Refining an antibody Fv against CcdA

The binder covers a mixed surface of the cytochrome c biogenesis protein CcdA: helices bearing charged side chains, strands with exposed aromatic and aliphatic groups, and loops that offer backbone hydrogen bonds. All structures and binding effects described here are predicted by computation, and none has been measured.

Target sequence: MLENYLQVITTTENKDTAEEIAQKIVAKRLAACVQIVGPIISTYWWHNKIEKIEEWLCLIKTKKELYSELESTIIEMHPYEVPEVIALPLVTGSKDYLKWLEDNTDNKK

Starting Fv: VH: EVQLVQSGAEVKKPGASVKVSCKASGYTKTLKIIHWVRQAPGQGLEWIGYIRPGLEKITYRRKFQGRVTMTADTSTSTVYMELSSLRSEDTAVYYCARFTGGPYVPKESYWGQGTLVTVSS VL: DVQVTQSPSSLSASVGDRVTITCRSSQSLQSGYRRNYLSWYLHKPGKAPQLLIYEVSYRASGVPDRFSGSGSGTDFTLTISSLQPEDFATYYCQQDDDLLLTFGQGTKVEIK

Predicted structure:
């Protein structure tokens, strides 16, 4: 029961793209909420050097059963060729919040 | 390998419209973002606009606003560009193009073979 | 709107020559850790444009070492260290400002 909920993470190059993705997935009821944090600094190897770029982080609250459709929808919208789309399980949460999350996402059963 | 295959050459009269298709094939069946670029004889490359089917978002260069319409059929991995009220200066080779976007991977560009549109009086 | 201006409009050169083409952007798109999506393309009649350089200085896949890019701010350069017969073409710089593309007017490299 407690492993039915996920926080999904994706990142974008600019805030407007993060907001467009957030709007679409909430409107489709694929996510209950999207929190946008930015700018963040991503550090990674690029052409044999360590590079830093500015990105915006989307923290997406959803149900496990919606993940496949959510991932496909994000990938279709995402301007990156290889976008980060990863999921973390919600190990636990407050009862009222988890109920709100359930009530505000698509019930495709 | 990604390929973009465009419809064939067209000859049009001033005032008519032309609709050029661009079909994606290979491993990159997801359209993501398709740009349209043209080159008139003796001129440089000129960007027309883009379509993002996944966001249902379209942007036209201001010069073309009101005369260009872009559409997509994601089931066939095809985009269309229609240019109306054609003038002789619209004679050009029209290209569709897809670029790999964002960081984390090397940039690639995939261009259609080009479609010659001739507008003659 | 970002404007991009190339120099020269054309040049004549021989095989083996070093060729330098410049590109000036009307405003800098690089700020802090934001990437600059300035690219260089080669275009021959009857063929689609070919990507040479992306993000100012990185060679695209399959592009020979004789092509290099440099620059920062508003001023960018494409260099061909030793011109080859296949390099006679028109070269374009392209700025990408959040998917809004601007091409320079082109530089035609002709055989002397």
């Amino acid at each position: 029961m407690l492993e039915n909920y996920l926080q999904v993470i994706t990142t974008t190059e600019n805030k407007d793209t993060a907001e467009e993705i957030a709007q679409k997935i909430v409107a489709k009821r694929l996510a209950a909420c999207v929190q946008i944090v930015g700018p963040i600094i991503s550090t990674y190897w690029w052409h044999n050097k360590i590079e830093k770029i500015e990105e915006w982080l989307c923290l997406i609250k959803t149900k496990k059963e919606l993940y496949s459709e959510l991932e496909s929808t994000i990938i279709e919208m995402h301007p990156y060729e290889v976008p980060e789309v990863i999921a973390l399980p919600l190990v636990t949460g407050s009862k009222d919040y988890l109920k709100w999350l359930e009530d505000n996402t698509d019930n495709k059963k | 390998e990604v390929q973009l295959v465009q419809s064939g050459a067209e000859v049009k009269k001033p005032g008519a419209s032309v609709k050029v298709s661009c079909k994606a094939s290979g491993y990159t069946k997801t359209l993501k973002i398709i740009h349209w670029v043209r080159q008139a004889p003796g001129q440089g490359l000129e960007w027309i606009g883009y379509i993002r089917p996944g966001l249902e978002k379209i942007t036209y260069r201001r010069k073309f606003q009101g005369r260009v319409t872009m559409t997509a059929d994601t089931s066939t991995s095809t985009v269309y560009m229609e240019l109306s009220s054609l003038r002789s200066e619209d004679t050009a080779v029209y290209y569709c193009a897809r670029f790999t976007g964002g960081p984390y991977v090397p940039k690639e560009s995939y261009w259609g073979q080009g479609t010659l549109v001739t507008v003659s009086s | 709107d970002v404007q991009v201006t190339q120099s020269p409009s054309s040049l004549s050169a021989s095989v083996g020559d070093r060729v330098t083409i410049t590109c000036r952007s009307s405003q800098s798109l690089q700020s802090g850790y934001r990437r600059n999506y300035l690219s260089w393309y080669l275009h021959k009649p009857g063929k689609a444009p070919q990507l040479l350089i992306y993000e100012v200085s990185y060679r695209a896949s399959g592009v020979p070492d004789r092509f290099s890019g440099s620059g920062s701010g508003t001023d960018f350069t494409l260099t061909i260290s030793s011109l080859q017969p296949e390099d006679f073409a028109t070269y374009y710089c392209q700025q990408d400002d959040d998917l809004l593309l601007t091409f320079g007017q082109g530089t035609k490299v002709e055989i002397k």

Binder residues carry H: or L: for the heavy or light chain, and target residues have no prefix. Numbering is sequential along each chain. The starting Fv is the first running best.

The first variant is H:Leu55→Val/L:Arg34→Glu/L:Tyr37→Phe. The leucine, in CDR-H2, rests on Glu20 and Met77, while in CDR-L1 the arginine pairs with Glu54 and the tyrosine hydrogen-bonds to Glu13. The combination is expected to hurt. Valine keeps the leucine's partners, but both light-chain positions disengage, and two CDR-H2 salt bridges disappear. Placing an acid near Glu54 and removing the hydroxyl are plausible causes.

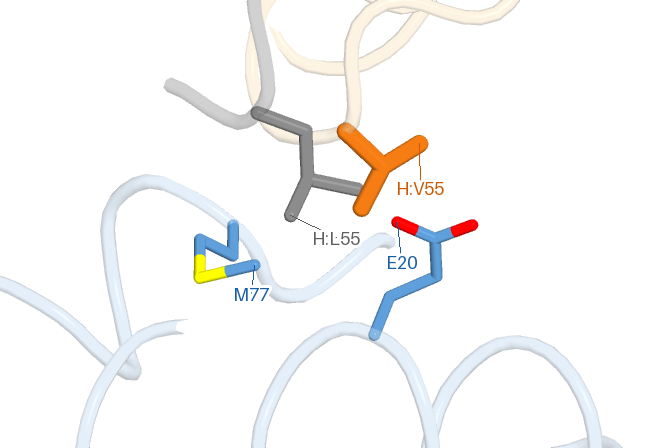
H:Leu55→Val beside Glu20 and Met77, with the old side chain gray, the new one orange and target residues blue. Each close-up shows one of several predicted models, with close polar atoms joined by dashes; the description keeps to bonds found in a majority of the models.

H:Glu56→Asp shortens a CDR-H2 side chain that forms a salt bridge with Lys24. The replacement is predicted to be neutral and is not kept. Aspartate makes the same bridge, probably because the flexible lysine accommodates either length.

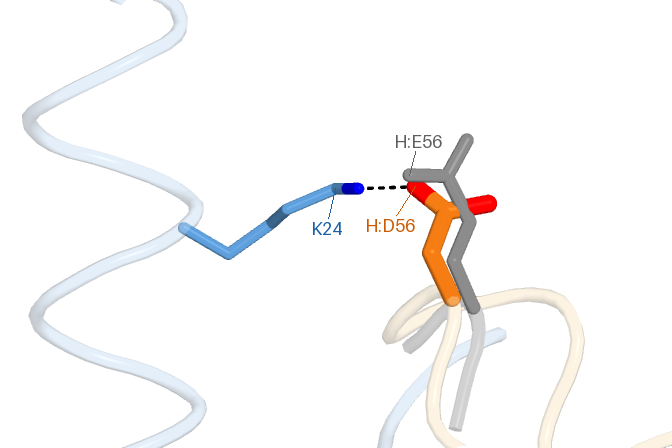
H:Glu56→Asp beside Lys24.

In H:Gly102→Gln/L:Tyr33→Phe/L:Arg35→Lys, the CDR-H3 glycine grazes Pro79 and Tyr80. The CDR-L1 tyrosine lies across Ile41, Lys52, Ile53 and Glu54, and the arginine hydrogen-bonds to Tyr44 while touching Trp46 and Ile53. This variant ranks lower. Phenylalanine preserves the tyrosine's contacts, glutamine adds none, and lysine trades Trp46 for a salt bridge with Glu51. Elsewhere, L:Asp98 loses its bond to Asn14, but no single cause stands out.

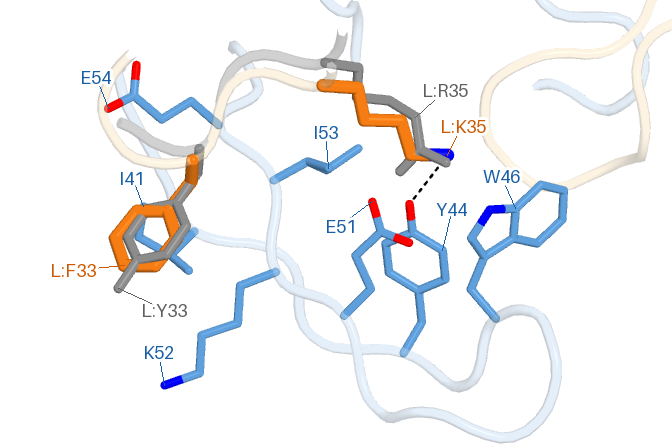
L:Tyr33→Phe/L:Arg35→Lys among Ile41, Tyr44, Trp46 and Glu51 to Glu54.

H:Gly101→Arg/H:Pro106→Asp/L:Leu99→Phe alters both CDR3 loops. The glycine shares a backbone hydrogen bond with Glu81, the proline sits against Trp46, and the leucine has no lasting partner. The modelled interface improves, making this the running best. Arginine retains the backbone bond and pairs with Glu13, aspartate stays against Trp46 and hydrogen-bonds to His47, and phenylalanine reaches Pro79. Together these additions apparently outweigh losses such as the bond from H:Tyr104 to Glu55.

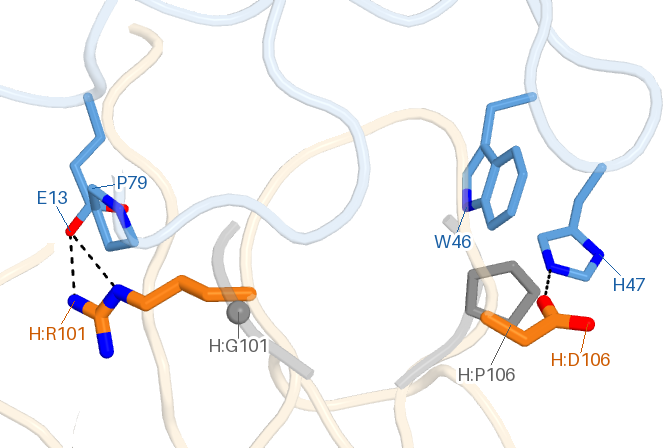
H:Gly101→Arg/H:Pro106→Asp with Glu13, Trp46, His47 and Pro79.

H:Thr30→Ser/H:Val105→Ala/L:Arg34→Phe replaces residues that now lean on Glu76, Glu81 and Glu54, respectively. The set is predicted to be deleterious. Alanine still meets Glu81, but serine loses its partner and phenylalanine only brushes Glu54. L:Tyr33 also leaves Lys52 and Ile53, so thinner packing may be responsible.

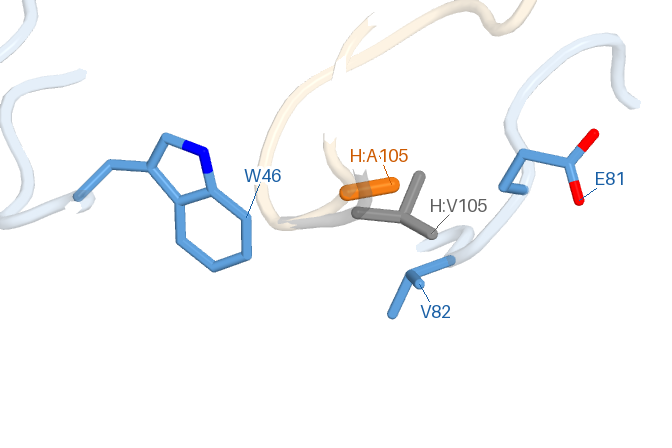
H:Val105→Ala near Trp46, Glu81 and Val82.

H:Gly54→Lys adds a side chain where CDR-H2 skims Lys24, Glu76 and Met77. It ranks level with the running best and is set aside. Lysine lies against Glu76 and Met77 and forms a salt bridge with the former. The cost of desolvating and ordering it may cancel that gain.

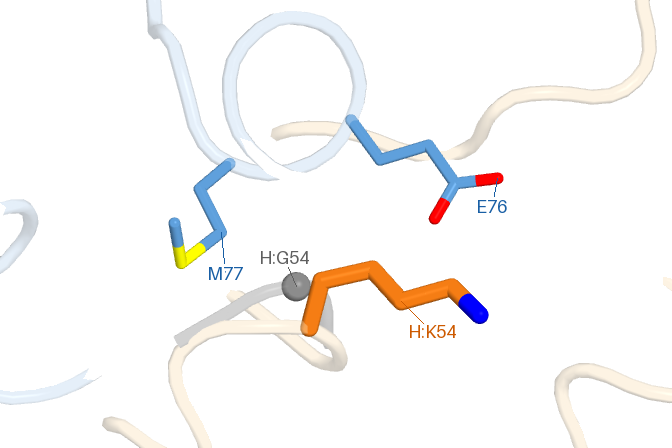
H:Gly54→Lys beside Glu76 and Met77.

L:Tyr33→Asp replaces the ring that spans Ile41 and Lys52 to Glu54, at a position whose backbone bonds to that of Glu54. The modelled interface deteriorates. Aspartate loses all these contacts and merely grazes Asn14, while L:Arg34 and L:Arg35 lose contacts too. This single replacement suggests that the ring anchors CDR-L1, a task ill suited to a small acid near Glu54.

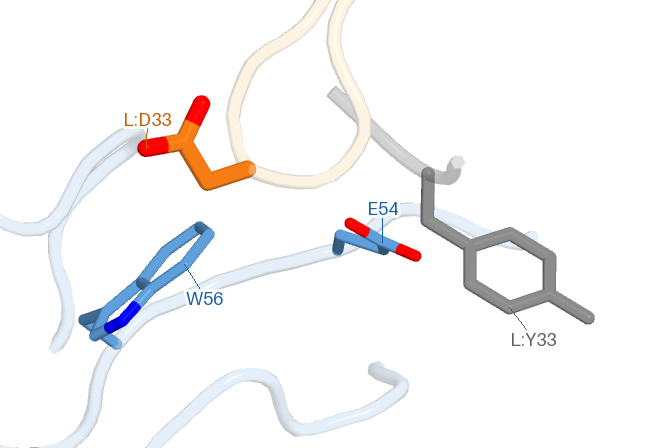
L:Tyr33→Asp near Glu54 and Trp56, with the old binder superimposed on the new pose.

H:Pro103→Asn/H:Tyr104→Arg/L:Tyr54→Leu changes two CDR-H3 residues and a framework position. The proline touches Tyr44, Ile53 and Tyr80, H:Tyr104 touches Tyr44 and Val82, and L:Tyr54 skirts Trp46 and His47. These replacements are expected to hurt. Asparagine hydrogen-bonds to Tyr44 and Glu55, but the CDR-H3 pair now packs against Tyr44 alone, and leucine has no stable contact. Polar bonds seem a poor exchange for nonpolar coverage here.

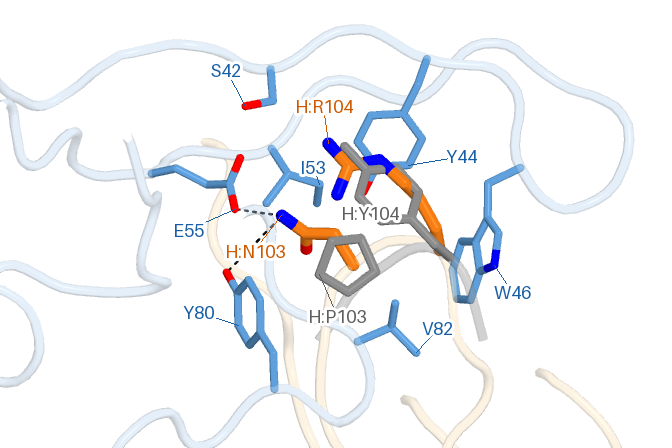
H:Pro103→Asn/H:Tyr104→Arg among Tyr44, Ile53, Glu55, Tyr80 and Val82.

In H:Gly102→Lys/L:Tyr54→Ile/L:Phe99→Leu, the glycine lightly touches Tyr80, the tyrosine borders Trp46 and His47, and the phenylalanine rests on Pro79. The variant ranks far lower. Lysine reaches Glu81, but leucine loses Pro79, and H:Pro103, H:Tyr104 and H:Val105 each give up a packing contact. A disturbed CDR-H3 and the missing ring may both contribute.

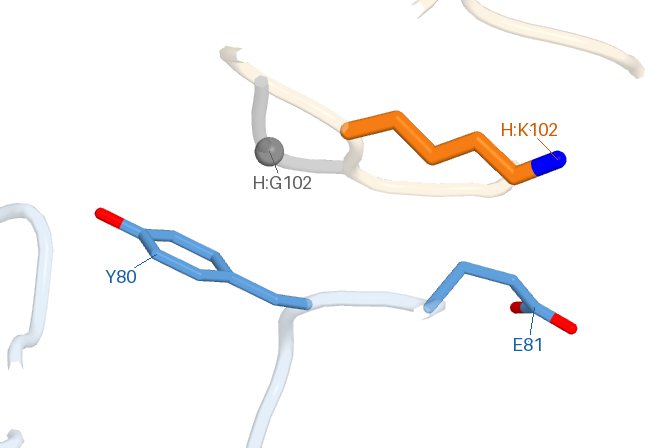
H:Gly102→Lys beside Tyr80 and Glu81.

H:Arg52→Phe replaces a CDR-H2 residue that pairs with Glu20 and hydrogen-bonds to the Met77 backbone. The change is predicted to be beneficial and is carried forward. The ring settles against Met77, His78 and Pro79. Covering this patch is probably worth more than the polar bonds, especially as H:Lys57 already pairs with Glu20.

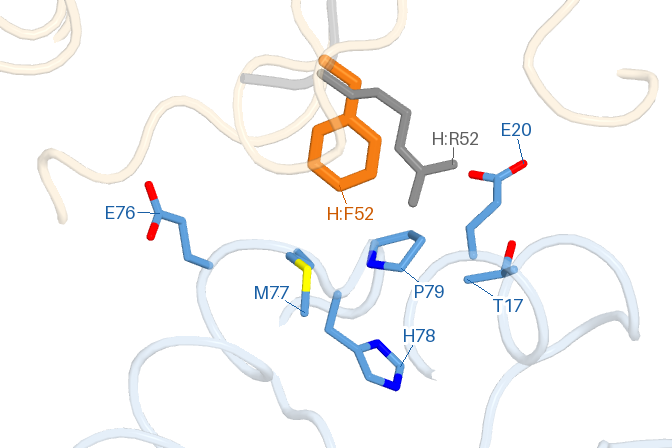
H:Arg52→Phe with Glu20, Met77, His78 and Pro79.

H:Glu56→Asp/H:Ser109→Ala/L:Arg34→Lys involves the partner of Lys24, a CDR-H3 serine without a stable contact, and the arginine lying against Glu54. The ranking hardly moves, and the running best stands. Aspartate keeps its bridge, alanine stays unengaged, and lysine pairs with Glu54. Charges are conserved throughout, which may explain the similar result.

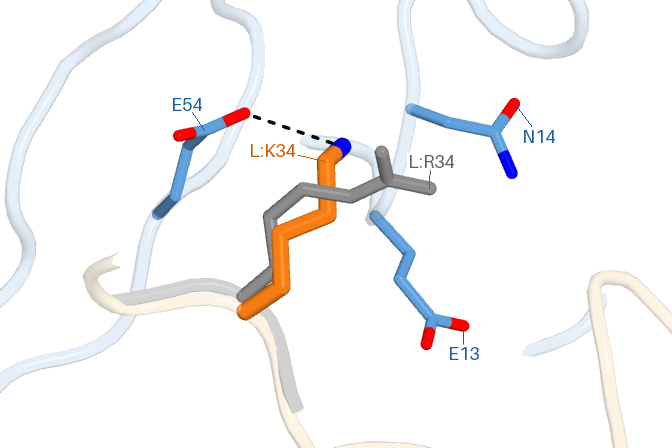
L:Arg34→Lys near Glu13, Asn14 and Glu54.

H:Val105→Met lengthens a CDR-H3 side chain that touches Glu81. The prediction is neutral, so valine stays. Methionine also reaches Val82, but H:Phe52 leaves His78 and H:Pro103 leaves Ile53, suggesting that packing is merely redistributed.

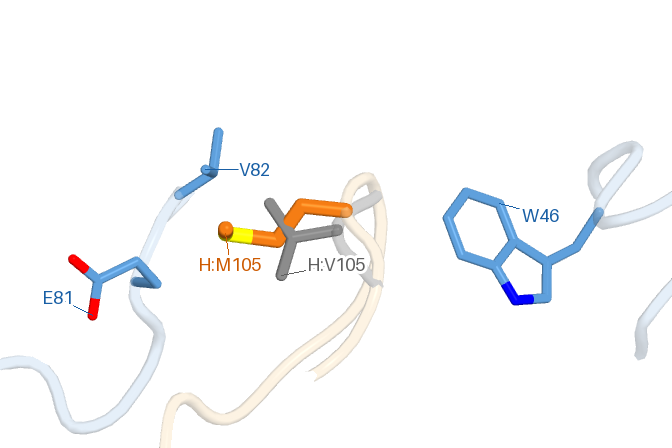
H:Val105→Met near Trp46, Glu81 and Val82.

In H:Lys107→Arg/L:Arg34→Lys/L:Asp97→Gln, only L:Arg34 starts with a steady partner, Glu54. The variant ranks higher and becomes the running best. Lysine forms a salt bridge with Glu54, while the two CDR3 replacements remain unengaged. The same bridge appeared in a neutral variant, so the contacts do not fully explain the gain. Removing a negative charge from a binder facing many acids may help.

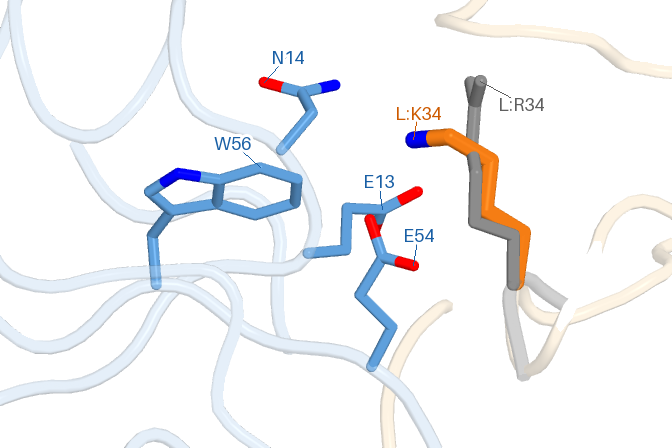
L:Arg34→Lys with Glu13, Asn14, Glu54 and Trp56.

H:Gly54→Glu/H:Val105→Leu/L:Tyr33→Ile changes the glycine bordering Glu76 and Met77, the valine now on Glu81 and Val82, and the ring across Ile41 and Lys52 to Glu54. The modelled interface deteriorates. Glutamate presses against Glu76 and Met77, leucine keeps the valine's partners, and isoleucine misses Lys52 and Ile53. Reduced strand coverage and the meeting of two acids are both possible causes.

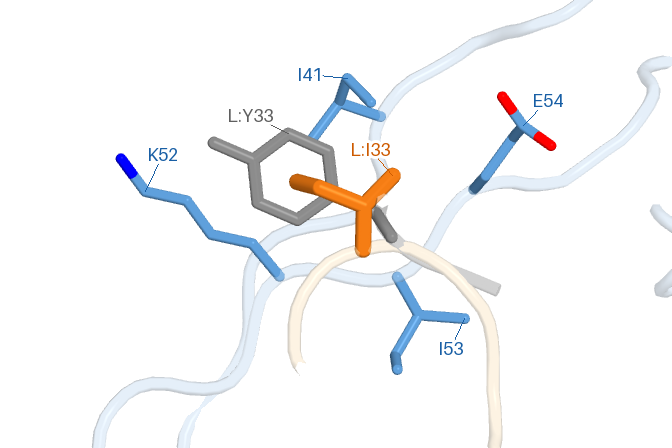
L:Tyr33→Ile with Ile41, Lys52, Ile53 and Glu54.

In H:Lys32→Thr/H:Gly54→Asn/H:Lys57→Tyr, the CDR-H1 lysine hydrogen-bonds to the backbones of Ile75, His78 and Tyr80, the glycine grazes Glu76 and Met77, and H:Lys57 pairs with Glu20. The predicted effect is deleterious. Asparagine bonds to Glu76 and tyrosine to the Asp16 backbone, but threonine has no lasting contact and the Glu20 bridge is gone. H:Lys32 probably caps the carbonyls at a helix end, which threonine is too short to reach.

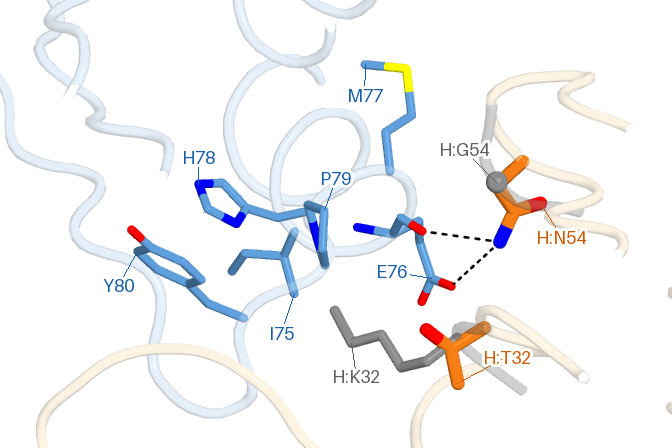
H:Lys32→Thr/H:Gly54→Asn along Ile75 to Tyr80.

H:Glu56→Asp is now applied to the current running best, where glutamate still pairs with Lys24. It is expected neither to help nor to hurt, and glutamate stays. The bridge persists, again suggesting that either length serves.

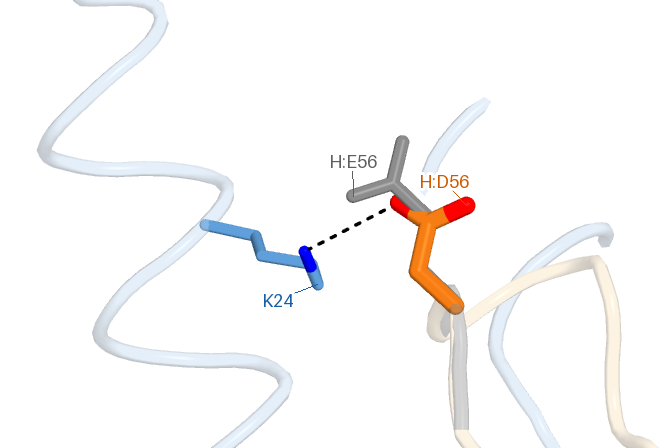
H:Glu56→Asp facing Lys24.

H:Phe52→Tyr/H:Asp106→Ile/L:Phe99→Gly replaces the ring on Met77, His78 and Pro79, the aspartate at Trp46 and His47, and the second ring on Pro79. This combination is predicted to be strongly deleterious. Tyrosine bonds to the Met77 backbone but leaves His78, isoleucine scarcely reaches Trp46 and His47, and glycine loses Pro79. The latter two losses look costliest, although neither is tested alone.

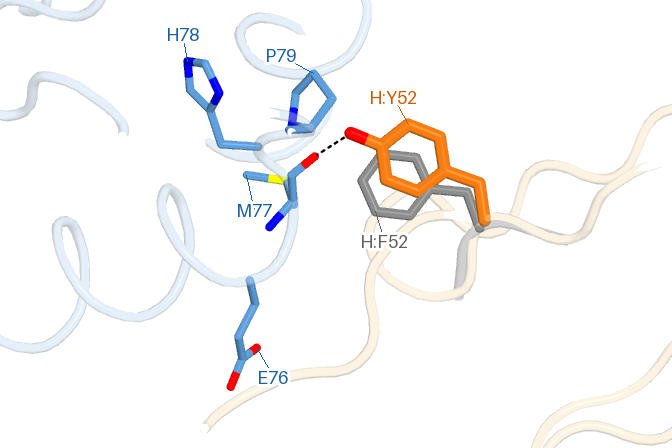
H:Phe52→Tyr beside Glu76, Met77, His78 and Pro79.

The best design overall carries H:Arg52→Phe/H:Gly101→Arg/H:Pro106→Asp/H:Lys107→Arg and L:Arg34→Lys/L:Asp97→Gln/L:Leu99→Phe. It ranks far higher than the start, and its interface is predicted with confidence.

Final Fv: VH: EVQLVQSGAEVKKPGASVKVSCKASGYTKTLKIIHWVRQAPGQGLEWIGYIFPGLEKITYRRKFQGRVTMTADTSTSTVYMELSSLRSEDTAVYYCARFTRGPYVDRESYWGQGTLVTVSS VL: DVQVTQSPSSLSASVGDRVTITCRSSQSLQSGYKRNYLSWYLHKPGKAPQLLIYEVSYRASGVPDRFSGSGSGTDFTLTISSLQPEDFATYYCQQDQDFLLTFGQGTKVEIK

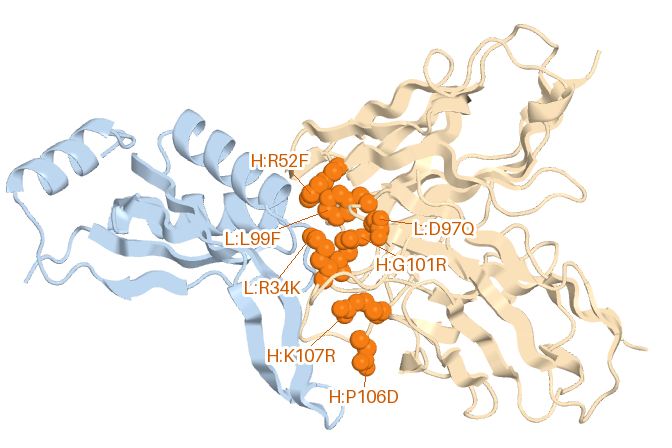
The final complex, with the target pale blue, the binder pale orange and side chains that differ from the start as orange spheres.

Against this target, the predictions favor nonpolar coverage of two regions. The patch from Met77 to Pro79 suits aromatic rings, namely H:Phe52 and, on evidence from combined replacements, L:Phe99. The strands and the adjoining Tyr80 and Val82 suit L:Tyr33, H:Pro103 and H:Tyr104, with either valine or methionine at H:105.

Around this packing, the favored design places H:Lys32 against backbone carbonyls and H:Asp106 beside His47. Positive side chains at H:57, H:101 and L:34 meet Glu20, Glu13 and Glu54, and either acid at H:56 meets Lys24. The predictions disfavor a small acid at L:33 and, less certainly because other changes accompanied them, an acid at L:34, shortening H:Lys32, enlarging H:Gly102, removing the L:Phe99 ring, or trading CDR-H3 packing for polar groups at H:103 and H:104.